User: This is a 79-residue minibinder and its target, Vankyrin-b2.1. How does the starting design sit?

Target: MYKLVRTGEYETLRSRIPSWLFDSFNYFRKMGNSACKDLFDRDDRTGDTIFHELAKIGGLIVLNRIQERTPGPFVDLLRIKNHEGELCTHVVANYHNGLRAILLIDVLVLLGADLNGRNFCAGETVLHRSVHNGDAPLAKWLCEQPQINLNARNNNGLTAYQIANERNDGDLKEILRKAEENCEEPQGTSSDESDESDGSDESNEEW

Starting design: MDELFSEAFKKVLKIADLLEKLSPENREKAEEIYDRMFADVYQKAKFKEGSKEEIAKEHSRKLDEFIALLEKVLAEENQ

Predicted starting complex, target first:
């Protein structure tokens, strides 16, 4: 390890390793220095919960075991943002894409994660992130979830559709347009008119 | 422990090299297979279910098994 750190030879070699694999290696390299004794421990340096860790390494099997064996909900734990201001759902989108990201986020939602939770840095949901990443399968799946807020705006006031439009990404634009068309919104078609007929408003001079 | 991590890092580099040679489809499947193969040793490391030496040896064995699997998949792709 020490020989690999000098001059950037390490950085060249490291850049060839997929992030999920490198983070898994580092997890085992550090295990002598980590004394996590239950699900609620956090990494003091990163602020990561176990859900952030599993999101990084793509630990779907362990997530499923937690879901199956430990009564939830884990809502309070899943609301924790790490020191980078990220929820575990954002971490999934940062490290994985497509079907893998879908499966990881699906189980996190089953555990109690808020699909519409916003990060600190940009005020963005995971749907915004998927659009920034160009991850059409993930964006489509997110749009199909009944709890998704398609109208969520980031700190710049932009929805996911507006980001897709700025990118001029036809696939993402079509996915988001179709999702908005299929969204059942309560439209106030029955107006509750309070008919205060005011007996007269005759201008006058009159005084 | 430094020697074990040096050997493990060499195996990780070999895995990264094999992954680069795989088709994109098999590269995605490889991540899923990795999760299946390493879930138990991750839990042991997280919850200290064994000595550090035992866990490090299991991790190393799993790396070897994963390398062998990727080599087999790559050989099949090249037929």
């Amino acid at each position: 390890m020490y020989k690999l750190v000098r001059t950037g030879e390490y950085e060249t070699l490291r850049s060839r390793i997929p992030s999920w694999l490198f983070d898994s290696f580092n997890y085992f390299r550090k295990m002598g220095n980590s004394a996590c004794k239950d699900l609620f421990d956090r990494d003091d340096r990163t602020g990561d919960t176990i859900f952030h860790e599993l999101a990084k390494i793509g630990g779907l099997i362990v997530l499923n075991r937690i879901q199956e064996r430990t009564p939830g909900p884990f809502v309070d734990l899943l609301r924790i943002k790490n020191h980078e201001g990220e929820l575990c759902t954002h971490v999934v989108a940062n490290y994985h894409n497509g079907l893998r990201a879908i499966l990881l986020i699906d189980v996190l939602v089953l555990l109690g994660a808020d699909l519409n939770g916003r990060n600190f840095c940009a005020g963005e949901t995971v749907l915004h992130r998927s659009v920034h990443n160009g991850d059409a399968p993930l964006a489509k799946w997110l749009c199909e979830q009944p709890q998704i807020n398609l109208n969520a705006r980031n700190n710049n006031g932009l929805t996911a559709y507006q980001i897709a439009n700025e990118r001029n990404d036809g696939d993402l634009k079509e996915i988001l347009r179709k999702a908005e068309e299929n969204c059942e919104e309560p439209q106030g078609t029955s107006s509750d008119e309070s008919d205060e007929s005011d007996g007269s408003d005759e201008s006058n001079e009159e005084w | 422990m430094d020697e074990l991590f040096s050997e493990a890092f060499k195996k990780v580099l070999k895995i990264a090299d094999l992954l680069e040679k795989l088709s994109p489809e098999n590269r995605e499947k490889a991540e899923e297979i990795y999760d299946r193969m390493f879930a138990d040793v991750y839990q042991k490391a997280k919850f200290k279910e064994g000595s550090k030496e035992e866990i490090a040896k299991e991790h190393s064995r799993k790396l070897d098994e994963f390398i062998a699997l990727l080599e087999k998949v790559l050989a099949e792709e090249n037929q």

Model: The binder's first helix lies against target I17, L21 and F25. Its second runs from target W20 past I61 to Y27, F28 and M31, and its third touches F28 and M31. All structures and effects here are computed predictions, and none has been confirmed by experiment.

User: What happens with F5Y and Y42L together?

Model: Binder F5, in a loop, rests against target R29. Binder Y42, on the second helix, touches target Y27, L54, I57 and V62 and hydrogen-bonds to E53. The pair is predicted to destabilize the complex greatly, leaving no reliable placement. Leucine cannot make that hydrogen bond, but either swap could be responsible.

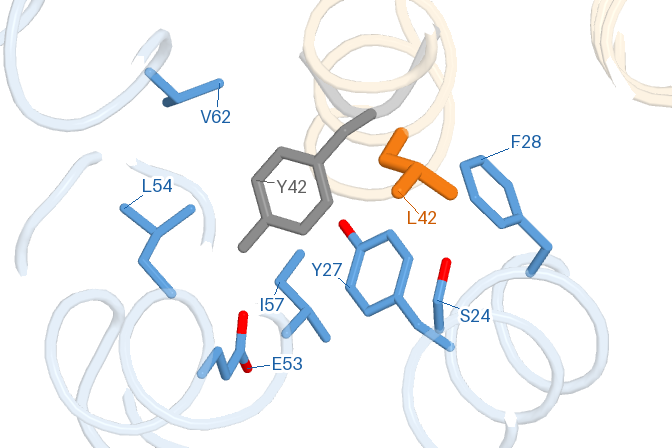
Y42L, laid onto the earlier pose near target Y27, E53, L54 and V62, with the old side chain gray, the new one orange and target residues blue. Dashes in these pictures mark polar contacts in a single prediction; the text counts only contacts that most of the models share.

User: And F5Y alone?

Model: This adds only a hydroxyl to the ring beside target R29. It is expected to hurt badly, again with no dependable pose. The contacts don't explain why, but F5Y could account for the previous result by itself.

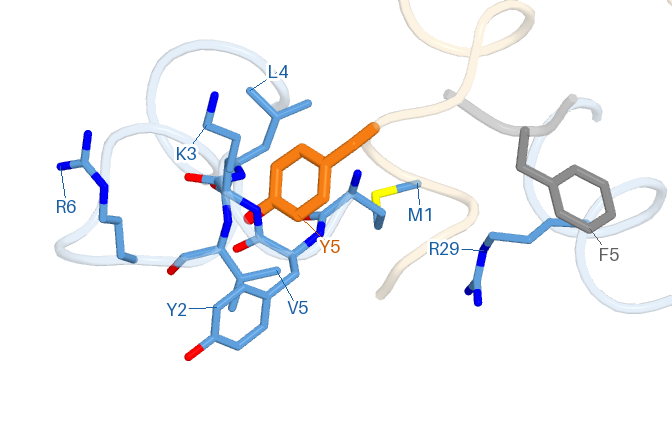
F5Y, overlaid on the earlier pose near target L4 and R29.

User: What about A45W?

Model: Binder A45, on the second helix, meets target Y27, F28 and M31. Tryptophan is predicted to destabilize the complex severely. The placement becomes uncertain, possibly because the broad, rigid ring cannot fit among those side chains.

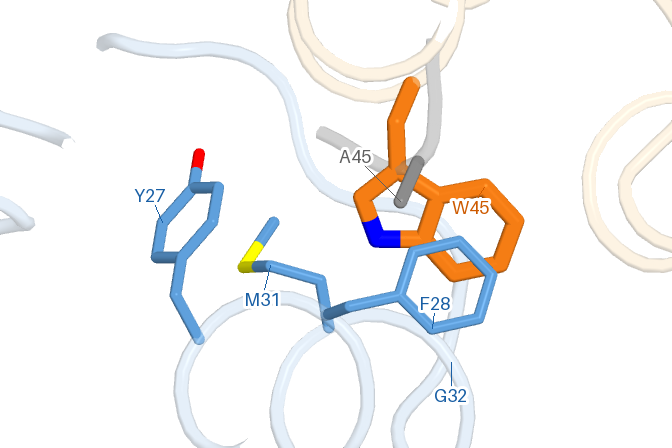
A45W beside target Y27, F28 and M31.

User: How does F5L with D35T fare?

Model: Binder F5 touches target R29, while D35, on the second helix, hydrogen-bonds to the backbone of target L60 and I61 and forms a salt bridge with R100. This mutant is expected to hurt greatly and has no trustworthy pose. Shorter, uncharged threonine probably cannot maintain that network, though F5L may contribute.

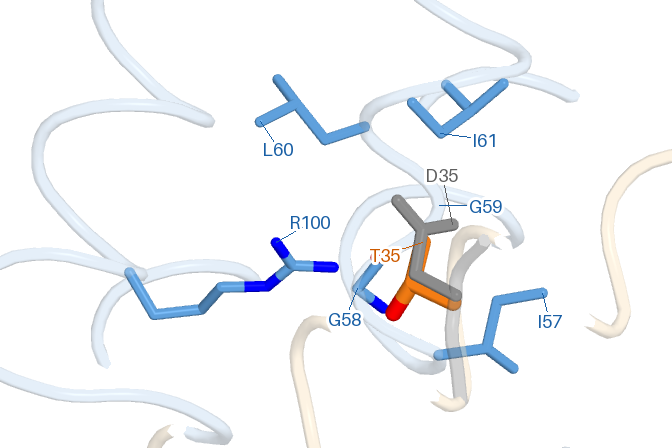
D35T, placed on the earlier pose near target L60, I61 and R100.

User: What does K48F do?

Model: Binder K48 sits in the loop after the second helix, against target A35. The swap is predicted to destabilize the complex sharply, with no clear binding arrangement. A flexible, charged side chain may suit this loop better than an aromatic ring.

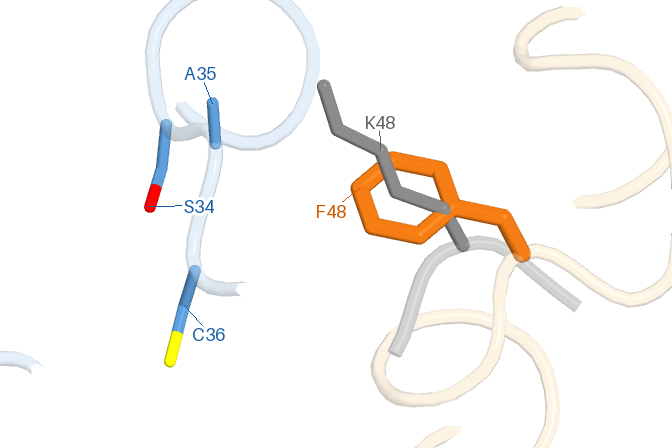
K48F, overlaid on the earlier pose near target A35 and C36.

User: And A39L?

Model: Binder A39, on the second helix, lies against target I61. Leucine is expected to hurt a great deal. No convincing pose emerges, perhaps because the helix passes too close to I61 to accommodate a larger side chain.

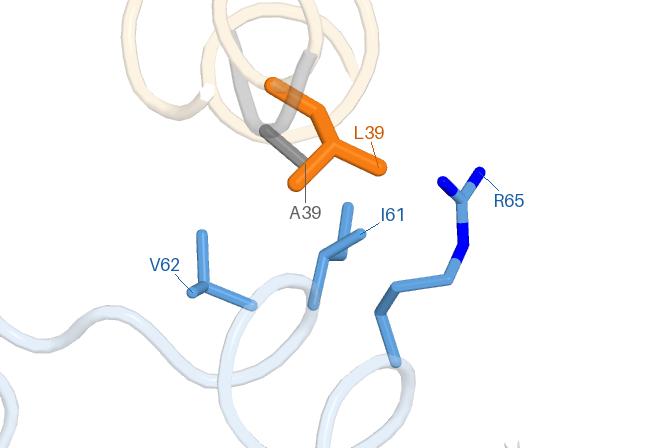
A39L beside target I61, V62 and R65.

User: Suppose E28D and Q43N come together.

Model: Both are on the binder's second helix. E28 has no consistent target contact, whereas Q43 touches target V62 and hydrogen-bonds to R65. Shortening both is predicted to destabilize the complex strongly, and the pose is unresolved. Asparagine may fall short of R65, but its effect isn't isolated.

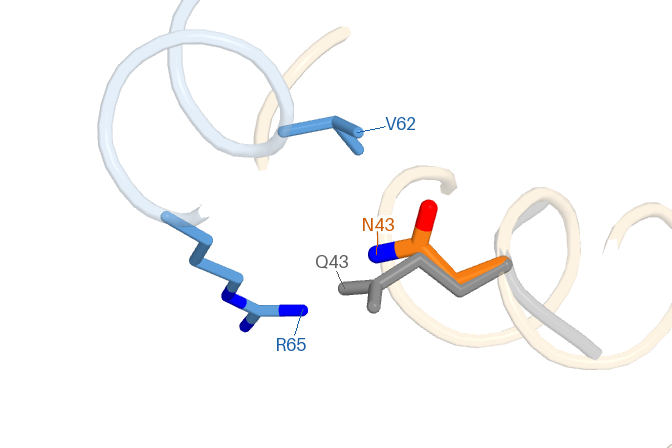
Q43N, laid onto the earlier pose near target V62 and R65.

User: What of E20I with F47G?

Model: Binder E20, on the first helix, forms a salt bridge with target R16. Binder F47, at the end of the second, grazes target C36, D38 and L39. The combination is expected to hurt severely and yields no reliable pose. Isoleucine removes the charge and glycine tends to loosen helices, so either might matter.

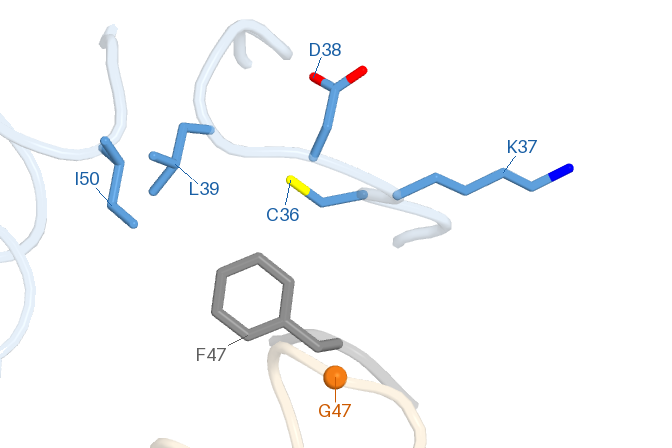
F47G, placed on the earlier pose near target C36, D38 and L39.

User: How about A16F?

Model: Binder A16, on the first helix, sits against target I17. Phenylalanine is predicted to destabilize the complex greatly. With the placement uncertain, crowding against the target's loop is a plausible cause.

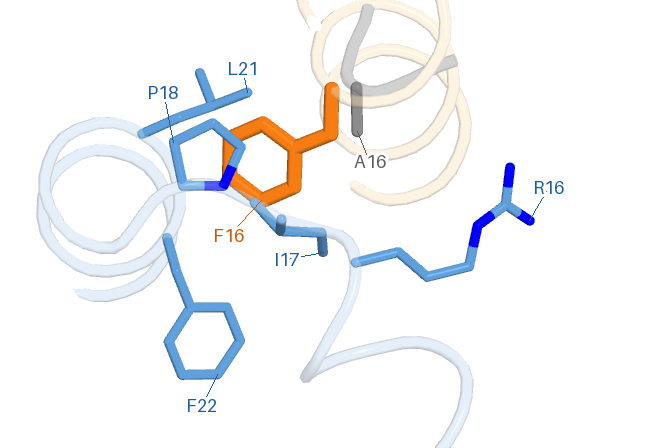
A16F, overlaid on the earlier pose near target I17, P18 and L21.

User: What happens with A8Q and E31V?

Model: Binder A8, on the first helix, touches target F25. Binder E31, on the second, lies against target W20 and R100 and hydrogen-bonds to H96. The pair is predicted to stabilize the complex, and this mutant becomes the current lead. Q8 only brushes F25, while V31 keeps the W20 and R100 contacts without the hydrogen bond. Binder E20 also loses its salt bridge to target R16. Nonpolar valine may suit the W20 ring better, but neither swap can take sole credit.

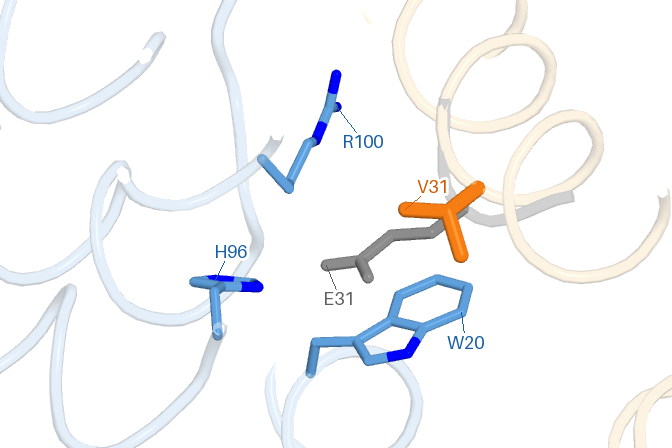
E31V beside target W20, H96 and R100.

User: From that lead, what do L19M and V31E do?

Model: Binder L19, on the first helix, and V31 both touch target W20. Changing them is expected to hurt badly, leaving no credible pose. This fits a preference for valine at 31, although the accompanying methionine could also disturb the fit around W20.

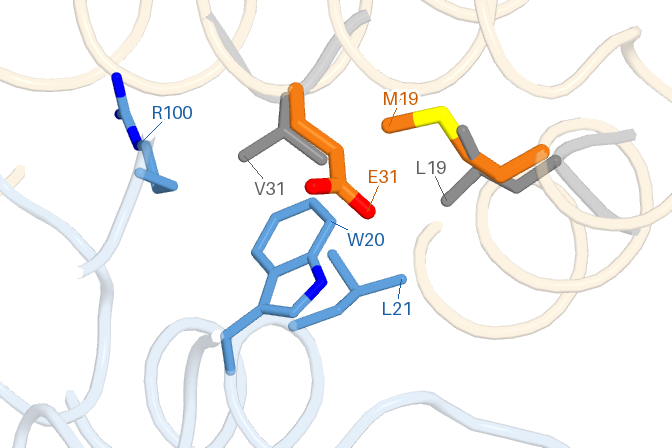
V31E and L19M, laid onto the earlier pose near target W20, L21 and R100.

User: And A45M on the current lead?

Model: Binder A45 still faces target Y27, F28 and M31. Methionine is expected to help, so this becomes the current lead, keeping Q8 and V31. M45 touches the same residues, and its slender, flexible chain probably fills space where tryptophan's rigid ring could not fit. The gain comes even though binder Y42 and K46 lose their contact and backbone hydrogen bond, respectively, with target Y27, and binder Q43 leaves target V62.

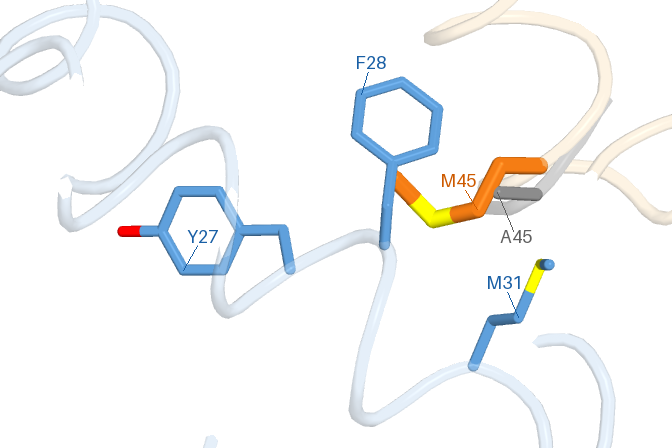
A45M beside target Y27, F28 and M31.

User: What about adding A16D and E28D?

Model: Binder A16 touches target I17, and binder E28 now just skims target N97 and R100. These swaps are predicted to destabilize the complex severely, with no settled pose. A charge against nonpolar I17 is probably costly, but E28D appears in another unfavorable pair and can't be cleared.

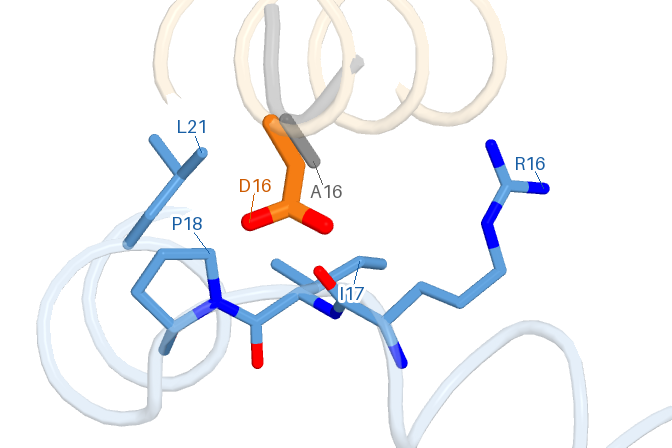
A16D, overlaid on the earlier pose near target R16, I17 and L21.

User: How do F9S and A39M fare?

Model: Binder F9, on the first helix, contacts target I17 and F25, and binder A39 meets target I61. Together the swaps are expected to hurt greatly, and the placement is unreliable. Serine gives up a large hydrophobic surface, while methionine may crowd I61, as leucine might have.

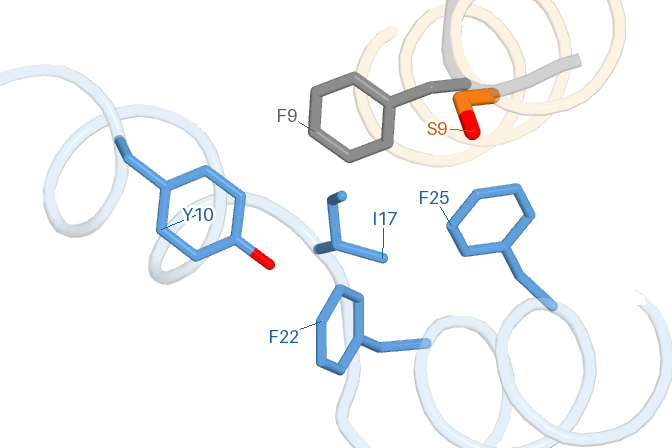
F9S, placed on the earlier pose near target I17 and F25.

User: And Y42L with F47V?

Model: In the current lead, binder Y42 hydrogen-bonds to target E53 and touches L54, I57 and V62, while binder F47 rests on target L39. The mutant is predicted to destabilize the complex strongly and lacks a dependable pose. Losing either ring could leave a gap, and leucine also forfeits the hydrogen bond.

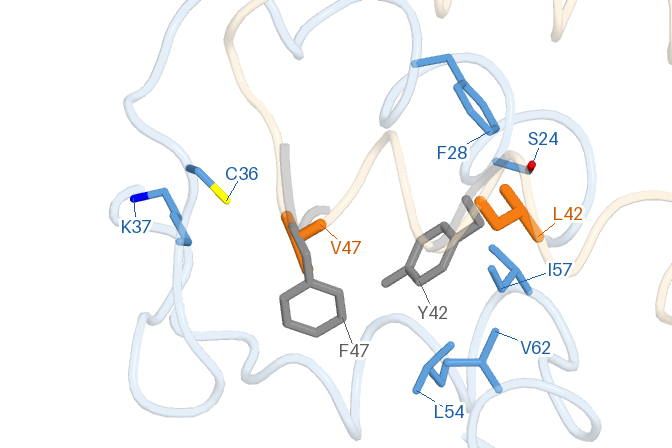
Y42L and F47V, laid onto the earlier pose near target C36, L54, I57 and V62.

User: What do E3D and D35T do?

Model: Binder E3, in the opening loop, forms a salt bridge with target R29. Binder D35 still engages target R100 and the L60 and I61 backbone. The pair is expected to hurt badly, with no clear pose. Both mutants containing D35T fare poorly, suggesting that aspartate matters there, though shortening E3 could also weaken its salt bridge.

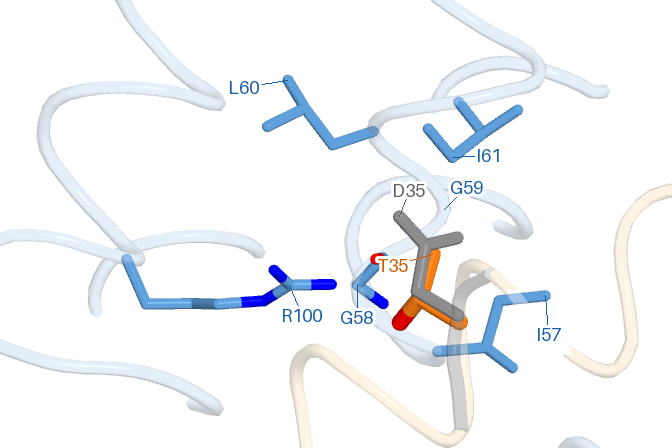
D35T, overlaid on the earlier pose near target L60, I61 and R100.

User: Which design comes out best overall?

Model: The one carrying A8Q, E31V and A45M. It is predicted to stabilize the complex far more than the starting design does, and its interface is modelled with confidence.

Final design: MDELFSEQFKKVLKIADLLEKLSPENREKAVEIYDRMFADVYQKMKFKEGSKEEIAKEHSRKLDEFIALLEKVLAEENQ

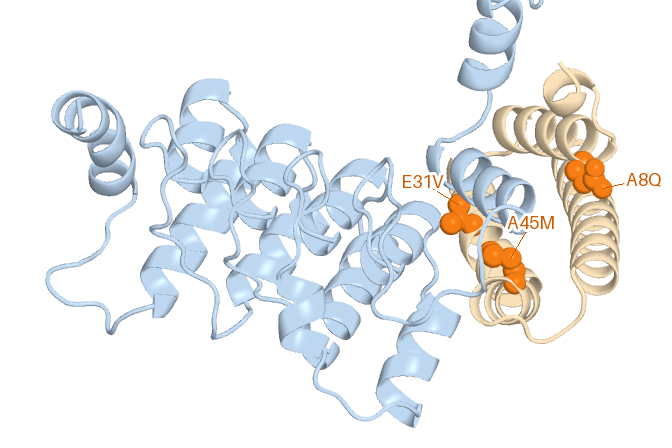
The whole final complex, with the target pale blue, the binder pale orange and side chains that differ from the start as orange spheres.

User: So what does this target want from a binder?

Model: The predictions favor hydrophobic side chains matched to the available space. Binder F9, V12, L13 and I15 cover the patch around target I17, L21 and F25, while binder L19, V31 and Y34 meet target W20. V31 is favored together with Q8. Against target Y27, F28 and M31, flexible methionine suits binder position 45, whereas tryptophan is disfavored. Binder positions 16 and 39 appear to need something small, like alanine.

Polar anchors surround these contacts. Binder D35 engages target R100 and the loop backbone at L60 and I61. Binder Y42 and K46 pair with target E53, binder D40 and Q43 with target R65, binder D17 with target R16, and binder E3 with target R29. The predictions favor keeping these, along with binder F5 and K48, although evidence on the anchors comes only from paired swaps or modelled contacts. They argue against bulk at binder 16 and 39 and, less certainly, against a charge at 16, shortened polar anchors, or removing the rings at 9, 42 and 47.